Reading an antibody interface with the stress protein CsbD

How does an antibody hold a surface where charged side chains, comfortable in water, lie among hydrophobic ones? Every polar group it buries gives up water and needs a new partner. That is the problem posed by this largely helical site on the general stress protein CsbD from Microvirga. Nobody has measured binding here; the structures and outcomes all come from computation.

The target sequence: MPQIQDDHIFAGRNMREVQAKWDRLSMSDLAQIKTKAALIARVQEQYGLDREVAAQDVEIWNSDRHF

The starting antibody Fv, with its heavy and light variable domains: VH: EVQLVESGGGLVQPGGSLRLSCAASGFTLSKSWMNWVRQAPGKGLEWVGEIENKKNGYTTHYAESVKGRFTISRDDSKNSLYLQMNSLKTEDTAVYYCARLLQSYYGSGLIRVGFDPWGQGTTVTVSS VL: DIVMTQTPLSLSVTPGQPASISCKSSQSLLNSYGLSLLNWVLQKPGQSPQRLIYEASKRFSGVPDRFSGSGSGTDFTLKISRVEAEDVGVYYCMQTLSLYTFGQGTKLEIK

A model of the two together, with the target as the first chain:
Amino acid sequence: MPQIQDDHIFAGRNMREVQAKWDRLSMSDLAQIKTKAALIARVQEQYGLDREVAAQDVEIWNSDRHF
Amino acid sequence: EVQLVESGGGLVQPGGSLRLSCAASGFTLSKSWMNWVRQAPGKGLEWVGEIENKKNGYTTHYAESVKGRFTISRDDSKNSLYLQMNSLKTEDTAVYYCARLLQSYYGSGLIRVGFDPWGQGTTVTVSS
Amino acid sequence: DIVMTQTPLSLSVTPGQPASISCKSSQSLLNSYGLSLLNWVLQKPGQSPQRLIYEASKRFSGVPDRFSGSGSGTDFTLKISRVEAEDVGVYYCMQTLSLYTFGQGTKLEIK
């Protein structure tokens, strides 16, 4: 999985914003997430969601933040 | 592509019944909360009802104006949503849209984000 | 029951000029996470409704940046910085905190 080169969303500040949204994801978890697909998979796992629903949630959140 | 297509509208007399269908494509209906919204001629949008997904037990909610007369159901194996309308009144005359709720999770809670997509609508006319 | 009130109900704008639409709710739309659960929805002539804004101020993907939402709690505003011909239609606010309620709609026309 390629690393995100533009990290305006996944800089340290963005990780705190992500955890405020999905508080079941620890800062340690977020530090290991390199791609949108990895974020979707972790949200799916921690919230017991089907991948389609988790992807929808991430895409809605991302529409204003642009990973 | 995610799409919703309504059908089953028509002309019906007061006191009659009609069943609307909404065919979903491009997404898994059984994972989605689904809604019906209507629009009377020359008027604004009015929410009609909602059905929750399979995981949440298909719980339904209705606007007070239709409660007891309208029933939302779904057949997830056919990717289809239905609206059964009984005891129809002239004020039920409207274009009926189905719409998918965009579901979002904050902490441990689900929130209602908004509707996307909307179908093209199907027209119900209740008249003598 | 949350009542949504829009003003104005009709608005005529010269192309290139700004437009502003107000929406007020009868009770706060803030949820426990501090989000104002307010949508703006556009219905262009002869078309189905389409999404514009969620959570008072956030644009859905593909919505032009000339659309902006603001407000919190009970008072909300949709602004179009420069109205274009394709922006004509009826704009609805919709609350999603407790099921759903639409405002009456604001018809935007080109003058």

Residues are numbered sequentially along each chain, not by an antibody convention. Those marked heavy or light belong to the antibody, and the rest to the target. Each variant is compared with the reference, the best design so far, which at first is the starting Fv.

Heavy Y106, in CDR-H3, rests against target K21. Is heavy Y106E harmful or helpful?

Prediction: Harmful, apparently. The variant has no reliably placed complex. Glutamate beside lysine sounds attractive, but a possible charge pair seems a poor trade for a ring lying along the lysine's hydrocarbon stem.

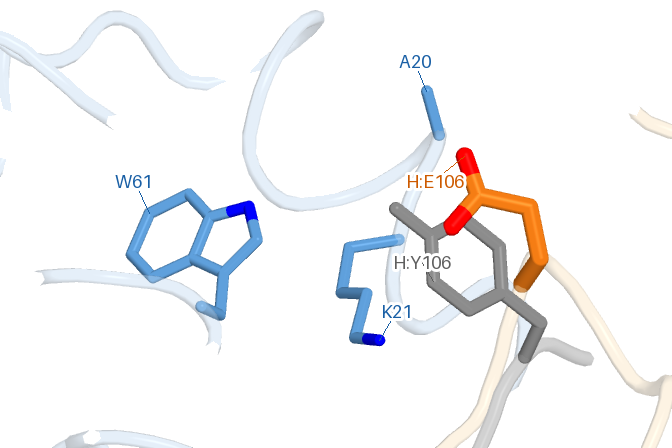
Heavy Y106E near target A20, K21 and W61, with the old side chain gray, the new one orange and target residues blue. Each close-up shows one of several predicted models, with close polar atoms joined by dashes; the text counts only contacts that most of the models share.

Heavy S104, in the same loop, hydrogen bonds to target K21 and D57. Does heavy S104Y raise, lower or preserve binding?

Prediction: It lowers binding, and the model settles on no clear arrangement. Tyrosine keeps a hydroxyl but carries it much farther out, probably too far for the partners that serine reaches.

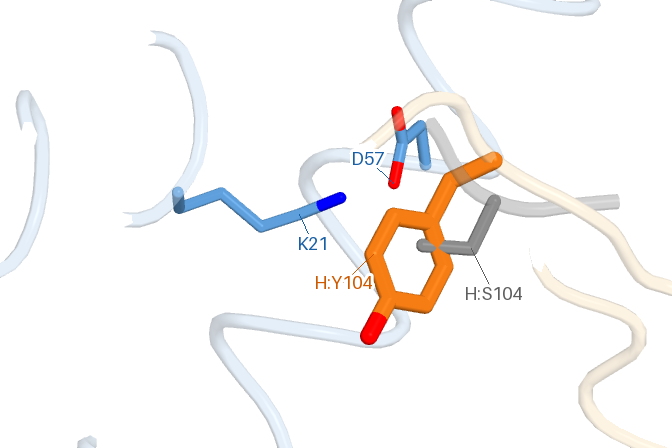
Heavy S104Y laid onto the reference pose, with target K21 and D57.

Next door, heavy Y105 bonds through its backbone to target K21 and D57 and leans on L49. Would heavy Y105L tighten or loosen the grip?

Prediction: Tighten it, and this variant becomes the reference. Leucine keeps the backbone bonds and nestles among target W22, Y47, L49 and D57. Heavy G107 gains a backbone bond to target A20, while heavy S104 loses its hydrogen bonds and heavy K55 loses its bond to target G48. The smaller, nonpolar side chain likely fits this mostly hydrophobic pocket better.

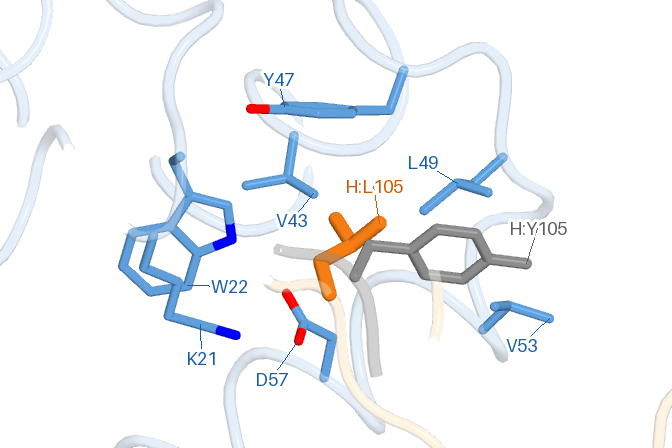
Heavy Y105L among target K21, W22, Y47, L49 and D57.

Heavy Y106 now lies against both A20 and K21 of the target. Will the target be bound less tightly after heavy Y106R?

Prediction: Yes, less tightly. No dependable structure emerges, but arginine removes the ring and brings positive charge near a lysine, and either could count against it.

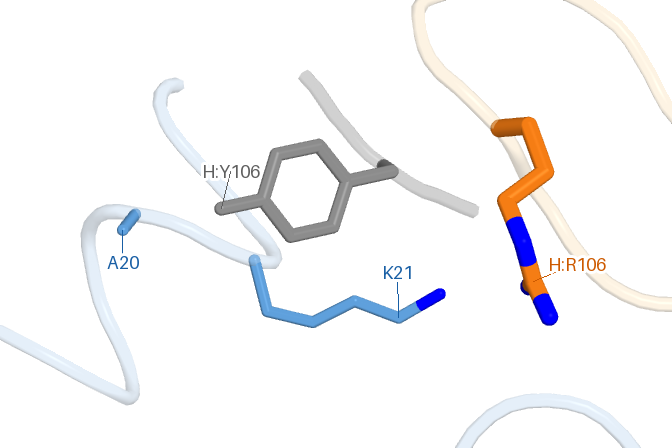
Heavy Y106R beside target A20 and K21.

Heavy S108, farther along CDR-H3, only grazes target D23 and R24. In the computational model, does heavy S108Q tighten or loosen the complex?

Prediction: It loosens the complex greatly, leaving its geometry uncertain. Such faint contacts do not explain so large a loss; perhaps the loop needs a small residue here to keep its shape.

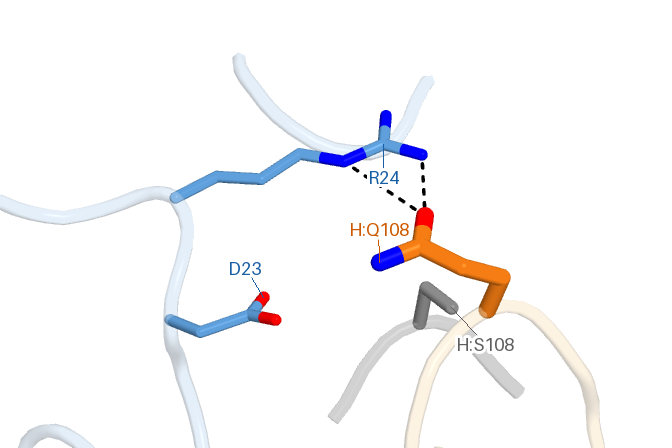
Heavy S108Q beside target D23 and R24.

Heavy G107 pairs its backbone with that of target A20 and K21 through hydrogen bonds. Is heavy G107T harmful or helpful?

Prediction: Very harmful, apparently, with no trustworthy placement on the target. Glycine permits close approach and unusual backbone angles, and branched threonine may obstruct both.

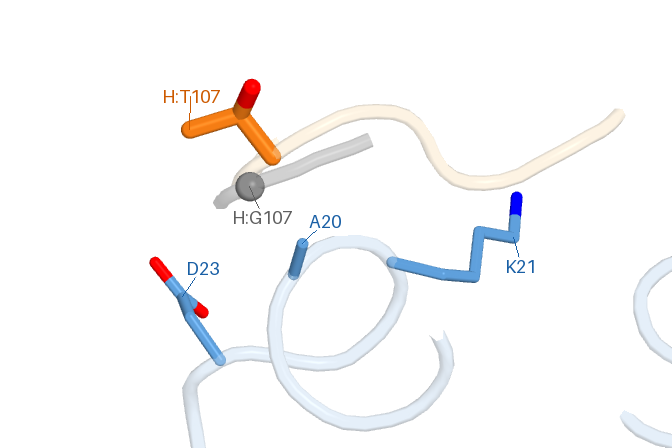
Heavy G107T near target A20, K21 and D23.

Over in CDR-L2, light R59 uses its backbone to hydrogen bond with target S63 and D64. Does light R59L raise, lower or preserve binding?

Prediction: It lowers binding sharply, and the complex is poorly defined. Leucine has the same backbone groups, so those bonds alone cannot explain this. Positive charge near the acidic target D64 may be what is missed.

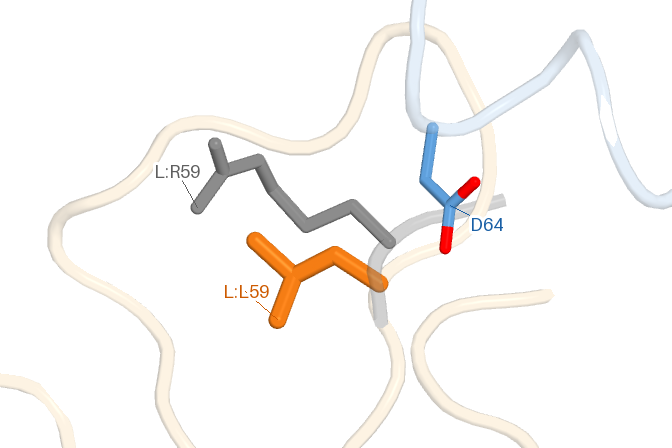
Light R59L beside target D64.

Return to heavy Y106, whose ring covers target A20 and K21. Would heavy Y106V tighten or loosen the grip?

Prediction: Loosen it. The new contacts cannot be read with confidence, but hydrophobic character alone seems insufficient, since valine lacks the reach and flat face of tyrosine.

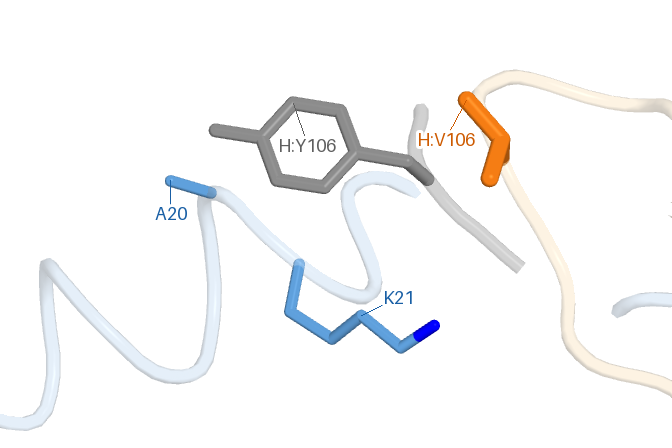
Heavy Y106V beside target A20 and K21.

Consider heavy G107 again, backbone to backbone with target A20 and K21. Will the target be bound less tightly after heavy G107H?

Prediction: Yes, less tightly, and without a convincing pose. Histidine and threonine differ in shape, yet both fall short, which suggests that having a side chain at all is the difficulty.

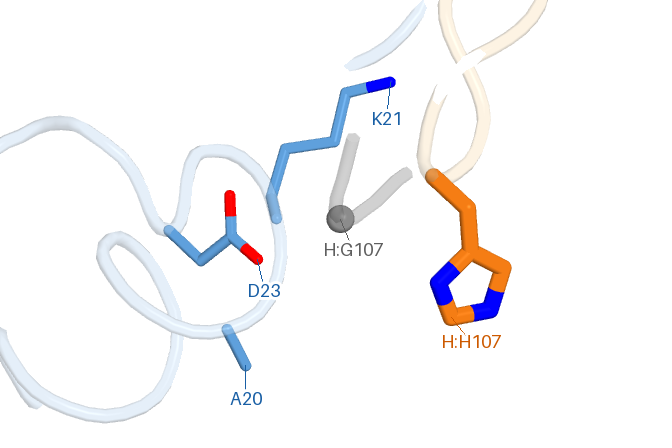
Heavy G107H near target A20, K21 and D23.

Heavy S32, in CDR-H1, has no consistent contact with the target. In the model, does heavy S32Y tighten or loosen the complex?

Prediction: It tightens the complex, and the substitution joins heavy Y105L in the reference. Tyrosine lies against target E52 and hydrogen bonds to it, while neighbouring heavy K31 gains contact with target V53. The longer side chain apparently spans a gap that serine cannot.

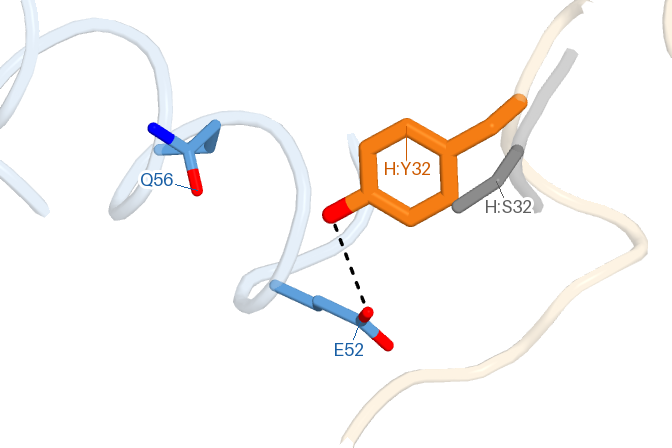
Heavy S32Y near target E52 and Q56.

In this reference, heavy Y106 still sits on target A20 and K21. Is heavy Y106T harmful or helpful?

Prediction: Strongly harmful, it seems, and the binding mode is unresolved. Acidic, basic, small nonpolar and small polar replacements all trail tyrosine, pointing to its broad aromatic surface as the useful feature.

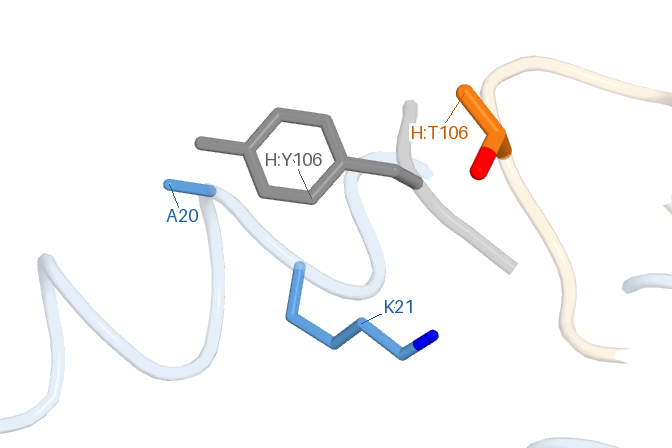
Heavy Y106T beside target A20 and K21.

Heavy L105 touches target W22, Y47, L49 and D57, with backbone bonds to K21 and D57. Does heavy L105H raise, lower or preserve binding?

Prediction: It roughly preserves binding, and the reference keeps leucine. Histidine retains the backbone bonds and the contacts with target Y47 and L49. It gives up packing against W22 and D57 but adds a hydrogen bond to D57, which plausibly balances the loss.

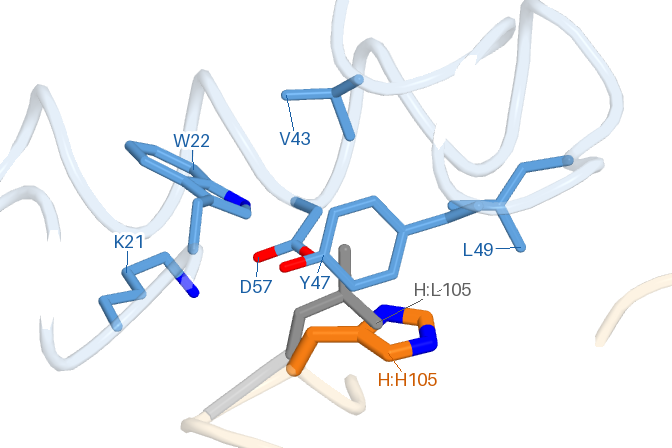
Heavy L105H among target K21, W22, Y47, L49 and D57.

Light K58, in CDR-L2, presses against target D64 and R65, its positive charge close to that of R65. Would light K58R tighten or loosen the grip?

Prediction: Tighten it, so the reference takes on this substitution too. Arginine keeps both contacts and adds a salt bridge to target D64. The like charge remains nearby, but the broad guanidinium group probably engages the carboxylate better than lysine can.

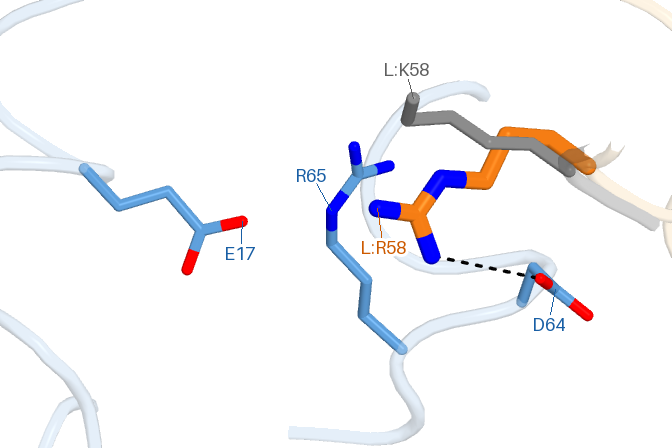
Light K58R near target E17, D64 and R65.

Light Y54, a framework residue, rests on target I60 and hydrogen bonds to its backbone and to S63. Will the target be bound less tightly after light Y54V?

Prediction: Yes, far less tightly. Valine makes no lasting contact, presumably because it is too short and has no hydroxyl. Light R58 trades its packing on target R65 for contacts with I60 and W61, light R59 loses a salt bridge to target D64, and heavy L105 parts from target W22. The disturbance thus reaches both antibody chains.

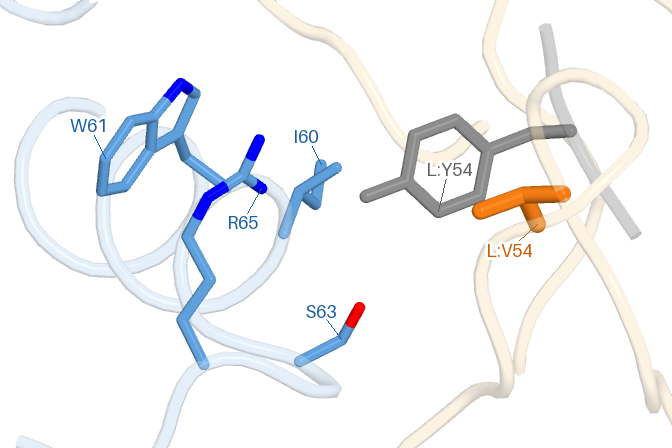
Light Y54V near target I60, W61, S63 and R65.

Heavy Y32 both touches and hydrogen bonds to target E52. In the model, does heavy Y32W tighten or loosen the complex?

Prediction: It loosens the complex. Tryptophan keeps both interactions and even reaches target V53 and Q56, so the contacts do not explain the decline. Touching more of a target need not mean fitting it better.

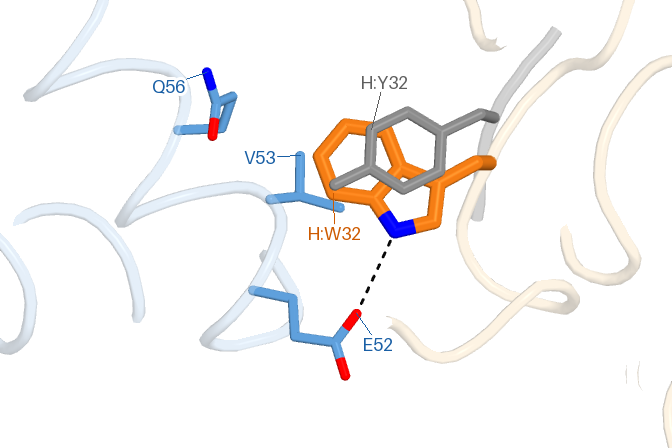
Heavy Y32W near target E52, V53 and Q56.

Heavy R100, at the base of CDR-H3, just brushes target Q56. Is heavy R100L harmful or helpful?

Prediction: Neither, apparently, and the reference keeps arginine. Leucine is just as marginal a contact. Heavy Q103 gains a backbone bond to target Q56 while heavy L102 loses contact with target I60, changes that may cancel.

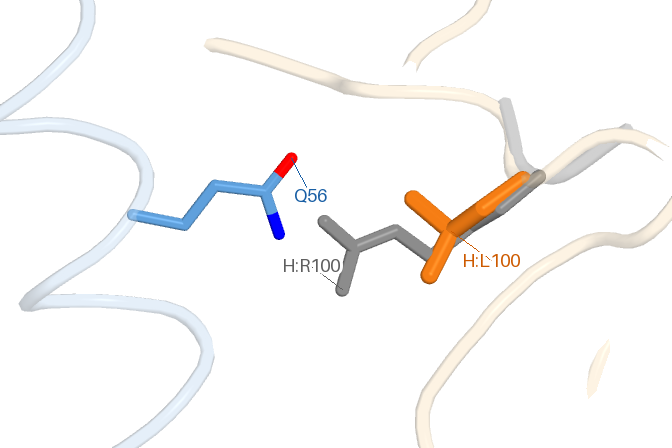
Heavy R100L beside target Q56.

Look again at heavy L105, held by its backbone bonds and surrounded by target W22, Y47, L49 and D57. Does heavy L105N raise, lower or preserve binding?

Prediction: It lowers binding a great deal. The backbone bonds survive, but the side chain packs only against target Y47. Heavy V113 also loses target I60, and a new salt bridge from light E55 to target R65 does not make up the difference. Asparagine is polar and smaller than histidine, so it likely offers the pocket too little packing surface.

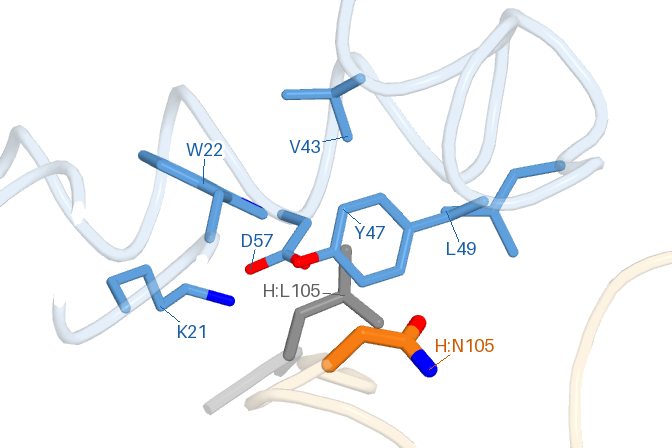
Heavy L105N among target K21, W22, Y47, L49 and D57.

Heavy S108 now has only a glancing contact with target D23. Would heavy S108I tighten or loosen the grip?

Prediction: Loosen it. Isoleucine finds no stable partner, and heavy L105 loses its packing against target W22, L49 and D57. As with glutamine, added bulk here may distort the loop.

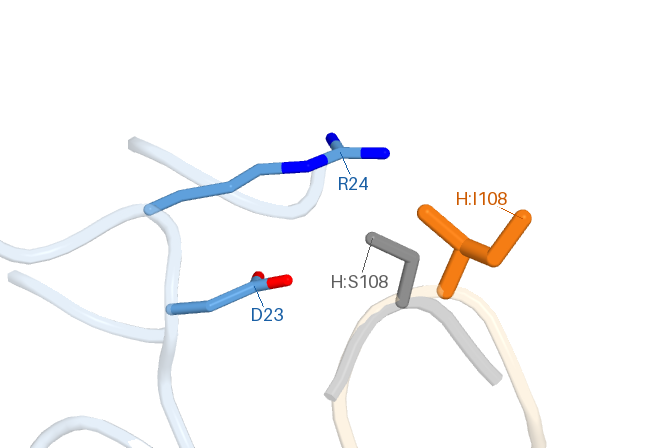
Heavy S108I beside target D23 and R24.

The best design of the series therefore carries heavy S32Y, heavy Y105L and light K58R. It is predicted to bind far better than the starting Fv, with moderate confidence in the modelled interface.

Its sequence: VH: EVQLVESGGGLVQPGGSLRLSCAASGFTLSKYWMNWVRQAPGKGLEWVGEIENKKNGYTTHYAESVKGRFTISRDDSKNSLYLQMNSLKTEDTAVYYCARLLQSLYGSGLIRVGFDPWGQGTTVTVSS VL: DIVMTQTPLSLSVTPGQPASISCKSSQSLLNSYGLSLLNWVLQKPGQSPQRLIYEASRRFSGVPDRFSGSGSGTDFTLKISRVEAEDVGVYYCMQTLSLYTFGQGTKLEIK

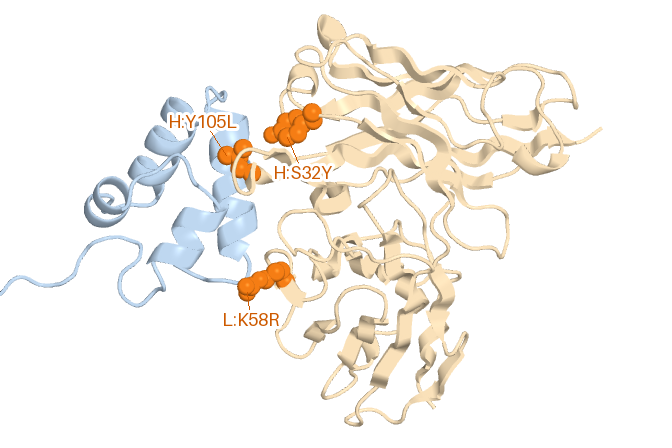
The whole final complex, with the target pale blue, the antibody pale orange and the side chains that differ from the start as orange spheres.

What, then, does this target want? In CDR-H3, the predictions favor a medium-sized side chain at heavy 105 that packs against target Y47 and L49, either leucine or, about equally, histidine. Around it they favor tyrosine at heavy 106 over target A20 and K21, glycine at heavy 107 for backbone pairing, and serine at heavy 104 and 108. In the final model, heavy S104 again bonds to target K21 and D57, while heavy L102 and V113 cover target I60.

On either side, the predictions favor partners for the target's acids. Tyrosine at heavy 32 joins heavy T28 on target E52, heavy K31 pairs with target D50, and arginines at light 58 and 59 form salt bridges with target D64. The framework matters too, with tyrosine at light 54 reaching target I60 and S63.

They argue against adding bulk at heavy 104, 107 or 108, removing the rings of heavy Y106 or light Y54, and putting leucine at light 59, asparagine at heavy 105 or tryptophan at heavy 32. Throughout, the preferred side chain is one that reaches its partner while leaving the neighbouring contacts room to form.